Redesigning a nanobody against a ribosomal subunit interface protein

The target is a ribosomal subunit interface protein from Bacteroidota, and the sequence shown may be only one domain of it.

Target sequence: MKLQVQTVHFDADSKLLDFVQAKFNKLDQFYDRITSADVYLMLDKGESSKVQNKIVEIKVYVPGDSIFVRETGTTFEEATDRVLDIAKTQVKKYKEKVKAKNAPKAAELITEEEDSDIL
Starting nanobody: QVQLQESGGGLVQAGGSLRVSCAASGRTISSYIVAWFRQAPGKEREFLAAMFLSGLTDYGDSVRGRFTISRDYAKNSVDLQLDGLRPEDTAVYYCAATDRRGVTRSREDYDYWGQGTQVTVSS

A model of the two together, with the target as the first chain:
């Protein structure tokens, strides 16, 4: 997949950018129909959040949809790992939705409550 | 809990513009992923645009290049500028929000909804 990593209003060193790139390139292992992803690294402006003030967001493009994930961390590396874990889950969930559409005789008893269990 | 109130709907001639606004109360809107949807009579609710915390945006295919989502911190709102309006844009426009860490364009991923504002485009 095509993966772009951008920073918002700060300069990241190359070691951080390489870490982030390597981590998110792993998403191809979970779904081979991912076309591209955009990653944003950002600092939280609030003083009350200075401990976990690193924000990582990803938008993953798949056929017919997009998957957005965000998390925070005390470092960008921690936030990246948290985002990757959620993104893996969301990609797998999307993959299962696509399989369900391709099997119309199977009962489509997927409840809305499955999304609430992620929290 | 966040409460959402849409405003700015109305009657406009084809080719015209409107700005719809989603004001939040109870919580700061910037803490949420905020999306706009619309629903025409007899149609399914359609994803239009979303605003994420970083300022990253997402747009549905039907509104590409005509609608612009933006955030107004002073009004605690997320606004949708509707340009080049056509009669087929006639619908109730809904604001939706969530604090979930992962979402798709599906309406089921959004937990909080406004009551909607009617946009009517005359030919």
């Amino acid at each position: 997949m095509k993966l772009q990593v951008q920073t918002v209003h700060f300069d990241a060193d190359s070691k951080l950018l390489d870490f982030v790139q390597a981590k998110f390139n792993k998403l191809d292992q979970f779904y081979d129909r991912i076309t591209s992803a955009d990653v944003y690294l950002m600092l939280d402006k609030g003083e009350s959040s200075k401990v976990q003030n690193k924000i990582v967001e990803i938008k993953v493009y798949v056929p017919g949809d997009s998957i957005f994930v965000r998390e925070t961390g005390t470092t960008f590396e921690e936030a990246t790992d948290r985002v990757l874990d959620i993104a893996k889950t969301q990609v797998k969930k999307y993959k299962e939705k696509v399989k369900a559409k391709n099997a119309p005789k199977a009962a489509e008893l997927i409840t809305e409550e499955e999304d609430s269990d992620i929290l | 809990q966040v409460q959402l109130q849409e405003s700015g709907g109305g009657l406009v001639q084809a080719g015209g513009s409107l700005r719809v606004s989603c004001a939040a109360s109870g919580r700061t809107i910037s803490s949420y992923i905020v999306a706009w949807f619309r629903q025409a009579p007899g149609k399914e609710r359609e994803f239009l645009a979303a605003m994420f915390l970083s300022g990253l945006t997402d747009y549905g295919d039907s509104v590409r290049g005509r609608f612009t989502i933006s955030r107004d911190y002073a009004k605690n709102s997320v606004d949708l500028q509707l340009d080049g309006l056509r009669p087929e844009d006639t619908a109730v426009y809904y604001c939706a929000a969530t604090d979930r860490r992962g979402v798709t364009r599906s309406r089921e991923d959004y937990d909080y909804w406004g009551q909607g504002t009617q946009v009517t485009v005359s030919s």

Every structure and every effect on binding described here was computed; nothing was measured in the laboratory. Residues are numbered sequentially along each chain.

The first mutant carried R100K, in CDR3 of the binder. There is reason to expect that R100K makes binding to the target neither stronger nor weaker. Neither the old arginine nor the new lysine held a steady contact with the target in the models. Both side chains are long and positively charged, which probably explains why the swap made so little difference. The starting design remained the best design so far.

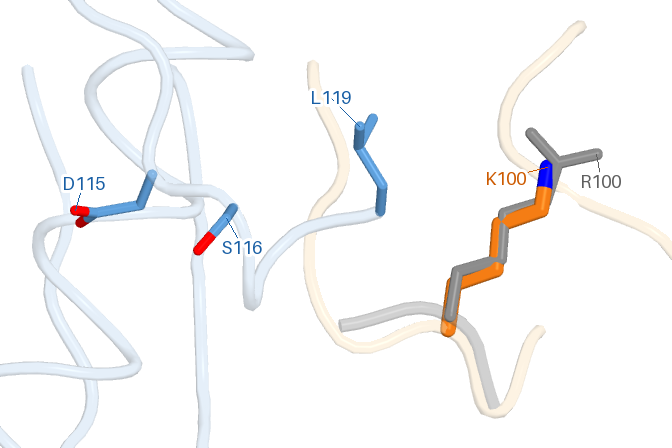
Close-up of R100K, with the old side chain in gray, the new one in orange and target residues Asp115, Ser116 and Leu119 in blue. Each close-up shows one of several predicted models, with close polar atoms joined by dashes; only those that persist from model to model count as bonds in the text.

F52L in the binder's CDR2: likely a better binder than the best design so far, by the prediction. Phe52 had rested against the target's Phe68. Leu52 kept that contact and added one with the target's Glu57, while the binder's Ala50 and Asp58 also came to touch Phe68 and Ser54 reached Tyr40. A plausible reading is that the smaller, still greasy side chain let this loop settle more closely. F52L was carried forward.

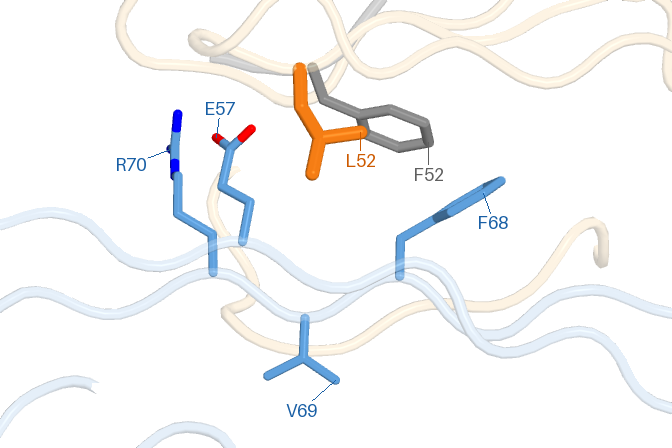
Close-up of F52L, with target residues Glu57, Phe68, Val69 and Arg70.

R101Y, when placed in CDR3 of the best design so far, was predicted to shift binding to the target unfavorably, and by a large margin. Arg101 had paired its charge with the target's Glu71, lain against Glu71 and Ile86, and shared a backbone-to-backbone hydrogen bond with Arg70. Tyr101 kept everything except the salt bridge. Losing that charge pairing is the likeliest cause, since tyrosine is uncharged. The mutation was dropped.

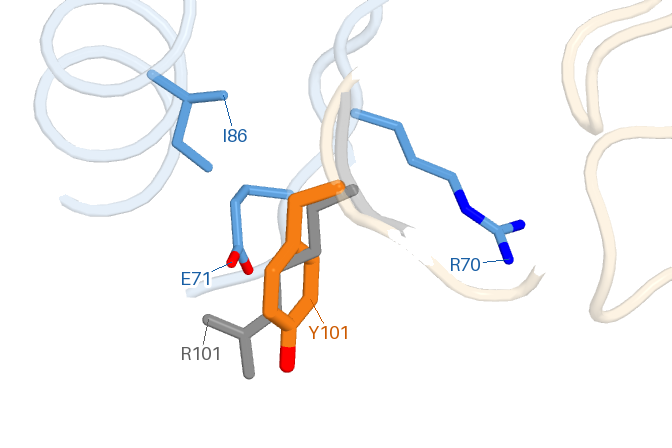
Close-up of R101Y, with target residues Arg70, Glu71 and Ile86.

The next mutant combined S31M in CDR1, L56F in CDR2 and T104N in CDR3. Summary for S31M, L56F and T104N together: a predicted setback. Met31 lost the hydrogen bond that the backbone of Ser31 had made to the target's Arg70. Phe56 touched only Tyr40, where Leu56 had also reached Glu57 and Ile58. Asn104 settled against Asp65, whereas Thr104 had made only glancing contacts. Elsewhere, the binder's Asp109 gained a salt bridge with Lys93, but the backbones of Leu53 and Ser54 lost their hydrogen bonds to Glu57. The lost contacts may outweigh the gained one, though the blame cannot be divided among the three mutations. The best design so far was unchanged.

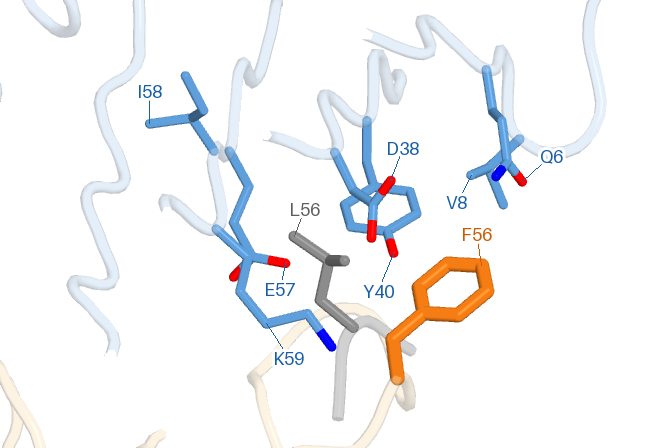
Close-up of L56F, with target residues Gln6, Val8, Asp38, Tyr40, Glu57, Ile58 and Lys59.

There is reason to expect that S106L, in CDR3, makes binding to the target much weaker. Ser106 had no steady contact with the target, and Leu106 managed only a slight brush with Lys97. A greasy side chain beside a charged lysine has little to gain, but the contacts do not explain so large a predicted loss. Ser106 was kept.

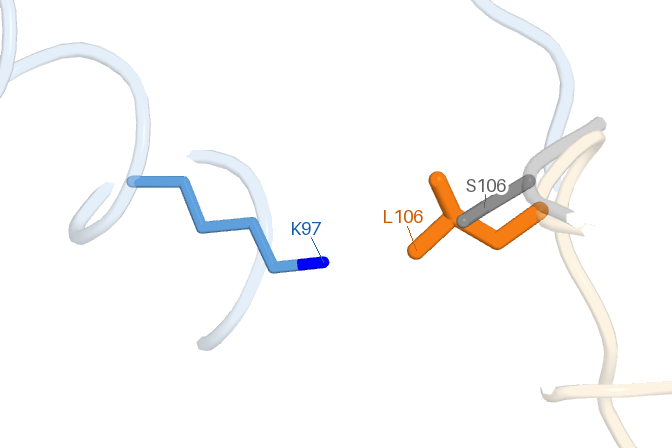
Close-up of S106L, with target residue Lys97.

S31R in the binder's CDR1: likely a better binder than the best design so far, again by prediction. The serine's backbone hydrogen bond to Arg70 was no longer seen, but Arg31 formed a salt bridge with the target's Asp44. It also sat near Lys50, which carries the same charge as arginine. The attraction to Asp44 presumably outweighed that repulsion. S31R joined F52L in the best design so far.

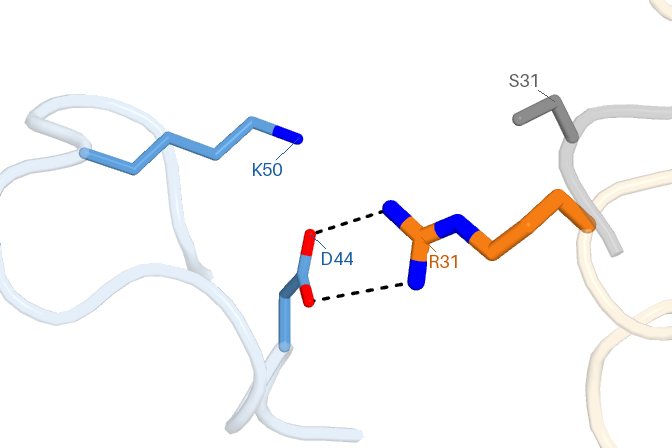
Close-up of S31R, with target residues Asp44 and Lys50.

T28P in CDR1 with V103I and T104V in CDR3, when placed together in the best design so far, were predicted to shift binding to the target unfavorably. Residue 28 had no steady contact before or after. Val103 had shared a backbone-to-backbone hydrogen bond with Phe68 and rested on its side chain; Ile103 turned instead to Asp65, Lys93 and Tyr94. Val104 gained a backbone pairing and a contact with Ser66. Meanwhile, the binder's Ala50 and Asp58 came away from Phe68, and Asp58 ended up near Asp65, another negative charge. The loop had shifted, and weaker coverage of Phe68 may be part of the cost, but this mutant does not show which mutation was responsible. None was kept.

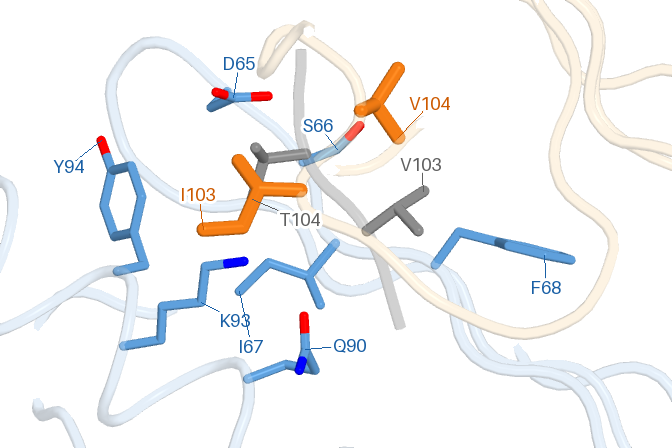
Close-up of V103I and T104V, with the old binder laid onto the new pose and target residues Asp65, Ser66, Ile67, Phe68, Gln90, Lys93 and Tyr94.

Summary for V103W in CDR3: a predicted setback. Trp103 kept the backbone pairing with Phe68 and touched Val69 and Arg70 as well as Phe68. Ser54 and Thr104 also gained contacts, with Met42 and Ile67, while Ala50 lost its hold on Phe68. More contact did not mean a better prediction here; tryptophan is much larger than valine and may simply have been too big for the space. Val103 stayed.

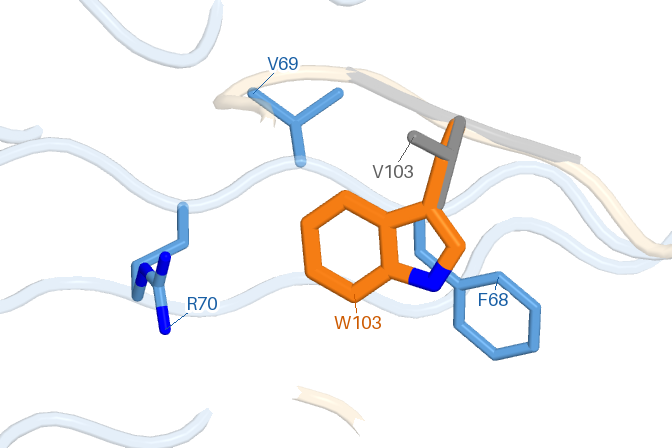
Close-up of V103W, with target residues Phe68, Val69 and Arg70.

There is reason to expect that R100A, in CDR3, makes binding to the target much weaker. Both Arg100 and Ala100 made only a passing contact with the target's Arg70, so the listed contacts do not account for the drop. One possible factor is the lost positive charge, which lysine had preserved at this position without any predicted penalty. Arg100 was retained.

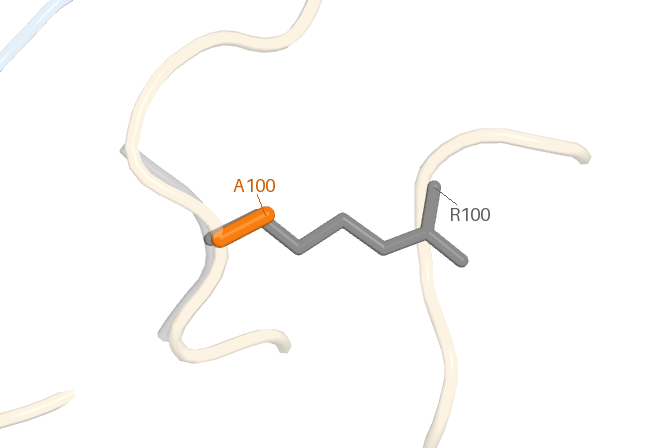
Close-up of R100A, where no target residue is close enough to be drawn.

S106L then came up again, this time with Arg31 present. S106L in the binder: likely a much poorer binder than the best design so far, in the model's view. Leu106 again only grazed Lys97, and the neighboring Arg105 lost its contact with the target's Ser66. That lost contact may contribute, but the size of the effect remains largely unexplained. Serine stayed in place.

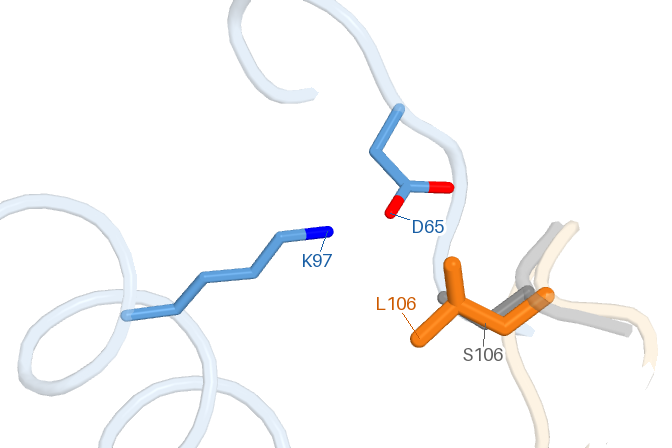
Close-up of S106L, with target residues Asp65 and Lys97.

R101Y also returned against the Arg31 background. R101Y, when placed in the best design so far, was again predicted to shift binding to the target very unfavorably. As before, the tyrosine kept the backbone pairing with Arg70 and the contacts with Glu71 and Ile86, but lost the salt bridge with Glu71. The same inference holds: with its surroundings otherwise unaltered, this position appeared to need its positive charge. Arg101 was kept.

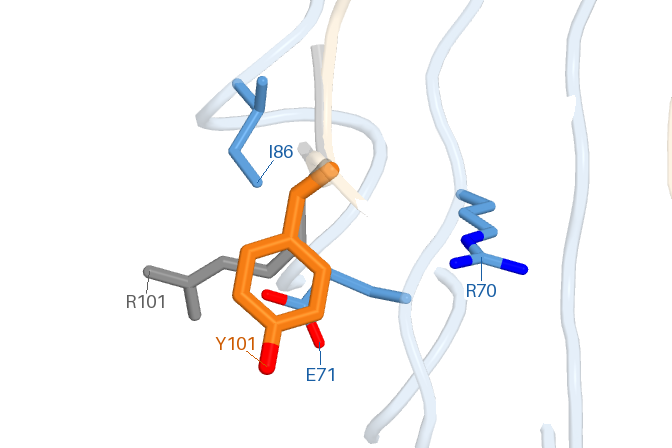
Close-up of R101Y, with target residues Arg70, Glu71 and Ile86.

Summary for A50L in CDR2: a predicted neutral change. Ala50 and Leu50 both lay against the target's Phe68. The mutant lost hydrogen bonds from Asp58 and Arg105 to Ser66, along with Arg105's packing there. Extra greasy surface next to Phe68 may have offset those losses. With no predicted gain, Ala50 remained.

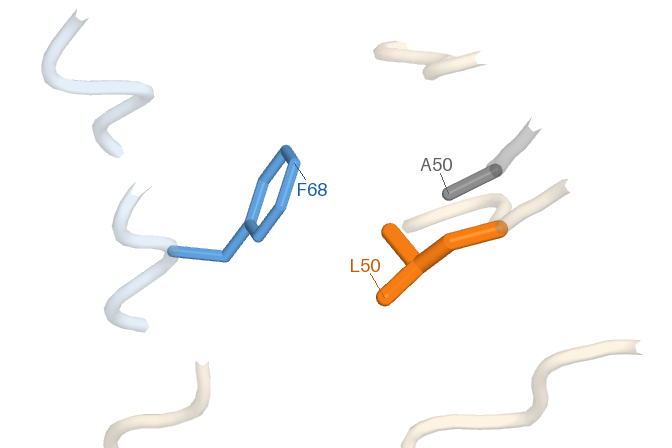
Close-up of A50L, with target residue Phe68.

The next mutant joined I33Y in CDR1 with L53E and D58Y in CDR2. There is reason to expect that I33Y, L53E and D58Y together make binding to the target much weaker. Before the change, Ile33 touched Phe68, Leu53 touched Arg70 while its backbone bonded to Glu57, and Asp58 contacted Lys59 and Phe68 and bonded to Ser66. Afterwards, the model could not place the binder reliably, so the new contacts cannot be read. Bringing a glutamate close to the target's Glu57 would be expected to cause repulsion, but the three effects cannot be separated. All three mutations were dropped.

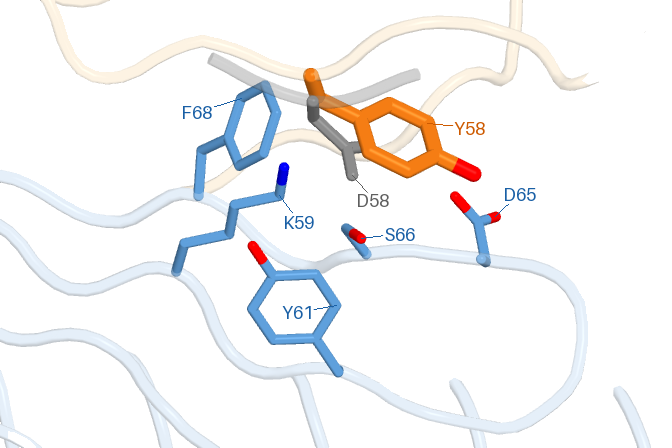
Close-up of D58Y, with target residues Lys59, Tyr61, Asp65, Ser66 and Phe68.

V103I in the binder, now on its own: likely a poorer binder than the best design so far, according to the computation. Ile103 preserved both the backbone pairing with Phe68 and the contact with its side chain. The contacts therefore do not explain the loss, though isoleucine's slightly larger size, like tryptophan's much larger one, may fit less well. Val103 stayed.

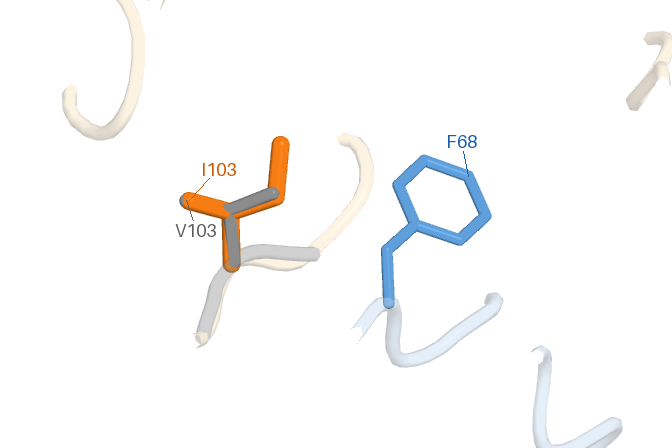
Close-up of V103I, with target residue Phe68.

L52F and L56I in CDR2 with D99T in CDR3, when placed together in the best design so far, were predicted to shift binding to the target very unfavorably. Phe52 gave up the contact with Glu57, Ile56 still touched Tyr40, and Thr99 lost the backbone hydrogen bond that Asp99 had made to Arg70. Ala50 and Asp58 also came away from Phe68, and Arg105 from Ser66. Restoring the bulkier phenylalanine may have loosened the loop again, but its share of the loss was not isolated. The best design so far stood.

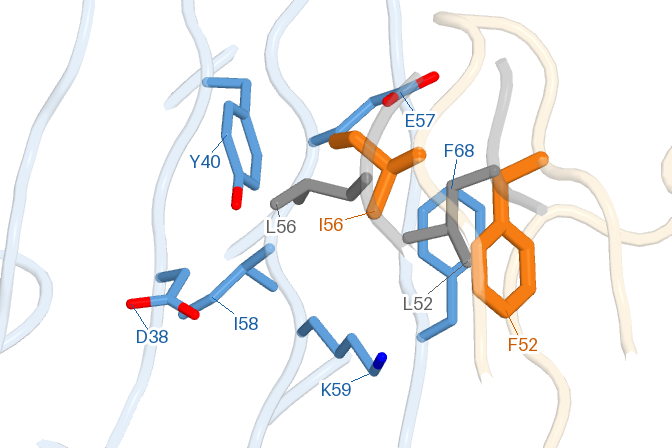
Close-up of L56I and L52F, with target residues Asp38, Tyr40, Glu57, Ile58, Lys59 and Phe68.

Three neighboring CDR3 mutations came next: R101Y, G102A and T104V. Summary for R101Y, G102A and T104V together: a predicted improvement. Arg101's salt bridge with Glu71 disappeared, but Tyr101 now lay against Val69, Ile86 and Gln90. Ala102 took over the backbone pairing with Phe68 that Val103 had made. Val104 paired with Ser66 through its backbone, bonded to Asp65 and covered Ser66, Ile67 and Phe68. Some contacts from Ala50 and Asp58 to Phe68 were lost. The likely reason for the gain is that greasy contacts along the strand and helix repaid the lost charge pair. R101Y alone had fared far worse, so its neighbors evidently matter, though not which one. All three were carried forward.

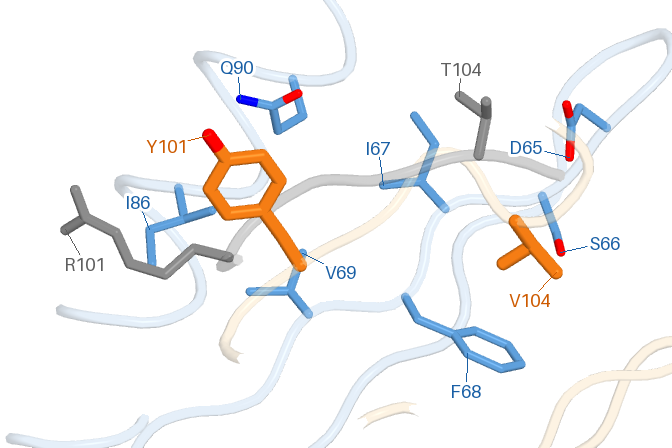
Close-up of R101Y and T104V, with the old binder laid onto the new pose and target residues Asp65, Ser66, Ile67, Phe68, Val69, Ile86 and Gln90.

There is reason to expect that Y101F, in the rearranged CDR3, makes binding to the target neither stronger nor weaker. Phe101 touched the same three residues, Val69, Ile86 and Gln90. The two side chains differ only by a hydroxyl group, which seems to contribute little here; the aromatic ring is common to both. Tyr101 stayed.

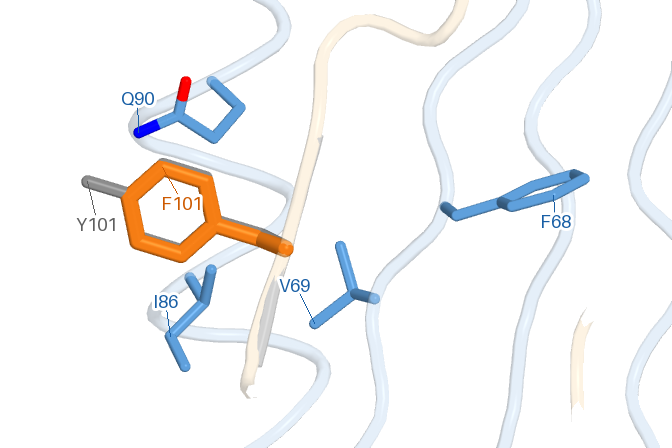
Close-up of Y101F, with target residues Phe68, Val69, Ile86 and Gln90.

L52K in the binder's CDR2: likely a much poorer binder than the best design so far, as predicted. Leu52 had been nestled against Glu57, Phe68 and Arg70. With Lys52, the model gave no trustworthy placement. A charged side chain is poorly suited to the greasy face of Phe68, and it would also sit near the like-charged Arg70. The mutation was rejected.

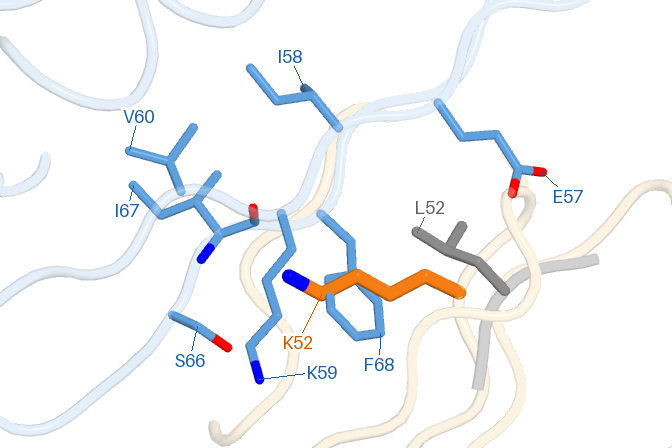
Close-up of L52K, with the variant laid onto the earlier design's pose and target residues Glu57, Ile58, Lys59, Val60, Ser66, Ile67 and Phe68.

The best design overall was therefore the one carrying S31R, F52L, R101Y, G102A and T104V, predicted to bind far better than the starting nanobody.

Final nanobody: QVQLQESGGGLVQAGGSLRVSCAASGRTISRYIVAWFRQAPGKEREFLAAMLLSGLTDYGDSVRGRFTISRDYAKNSVDLQLDGLRPEDTAVYYCAATDRYAVVRSREDYDYWGQGTQVTVSS

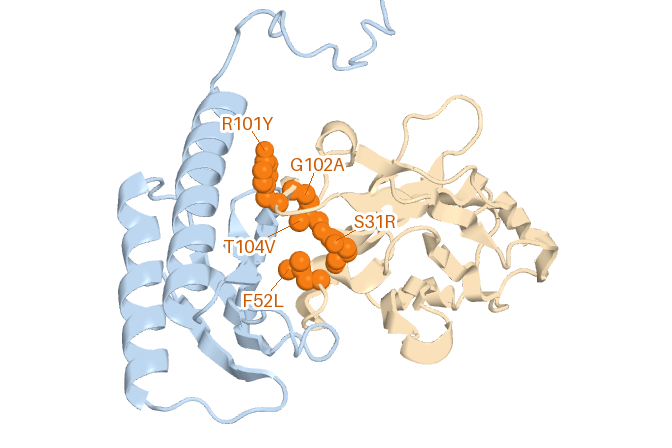
The whole final complex, with the target in pale blue, the binder in pale orange and the side chains that differ from the start shown as orange spheres.

The predictions favor a binder that covers the target's Phe68 with modest, greasy side chains. At position 52, leucine was favored over phenylalanine, and lysine fared far worse. At position 103, valine was favored over both isoleucine and tryptophan, so bulk should be added cautiously there. Position 50 accepted alanine or leucine equally well.

Charge matters around that patch. Arginine at position 31 was favored, probably for its attraction to Asp44. Position 100 tolerated lysine but not alanine, which points to a positive charge; in the final model, Arg100 pairs with Glu71. Position 101 depends on its neighbors: arginine was favored in the original loop, while tyrosine or phenylalanine suited the loop that also carried Ala102 and Val104. Those two mutations were never tested alone, and T104V also appeared in a mutant that fared worse, so they are best treated as a set with Tyr101.

In CDR2, the final model places Leu53, Ser54, Leu56 and Thr57 along Tyr40, Met42 and the strand from Glu57 to Lys59, partly through backbone hydrogen bonds. Changes at positions 33, 53, 56, 58 and 99 were tried only in combinations that fared worse, so caution is sensible there, but no single change can be blamed. Leucine at position 106 is best avoided: it was predicted to be far worse both times, for reasons the contacts do not make clear.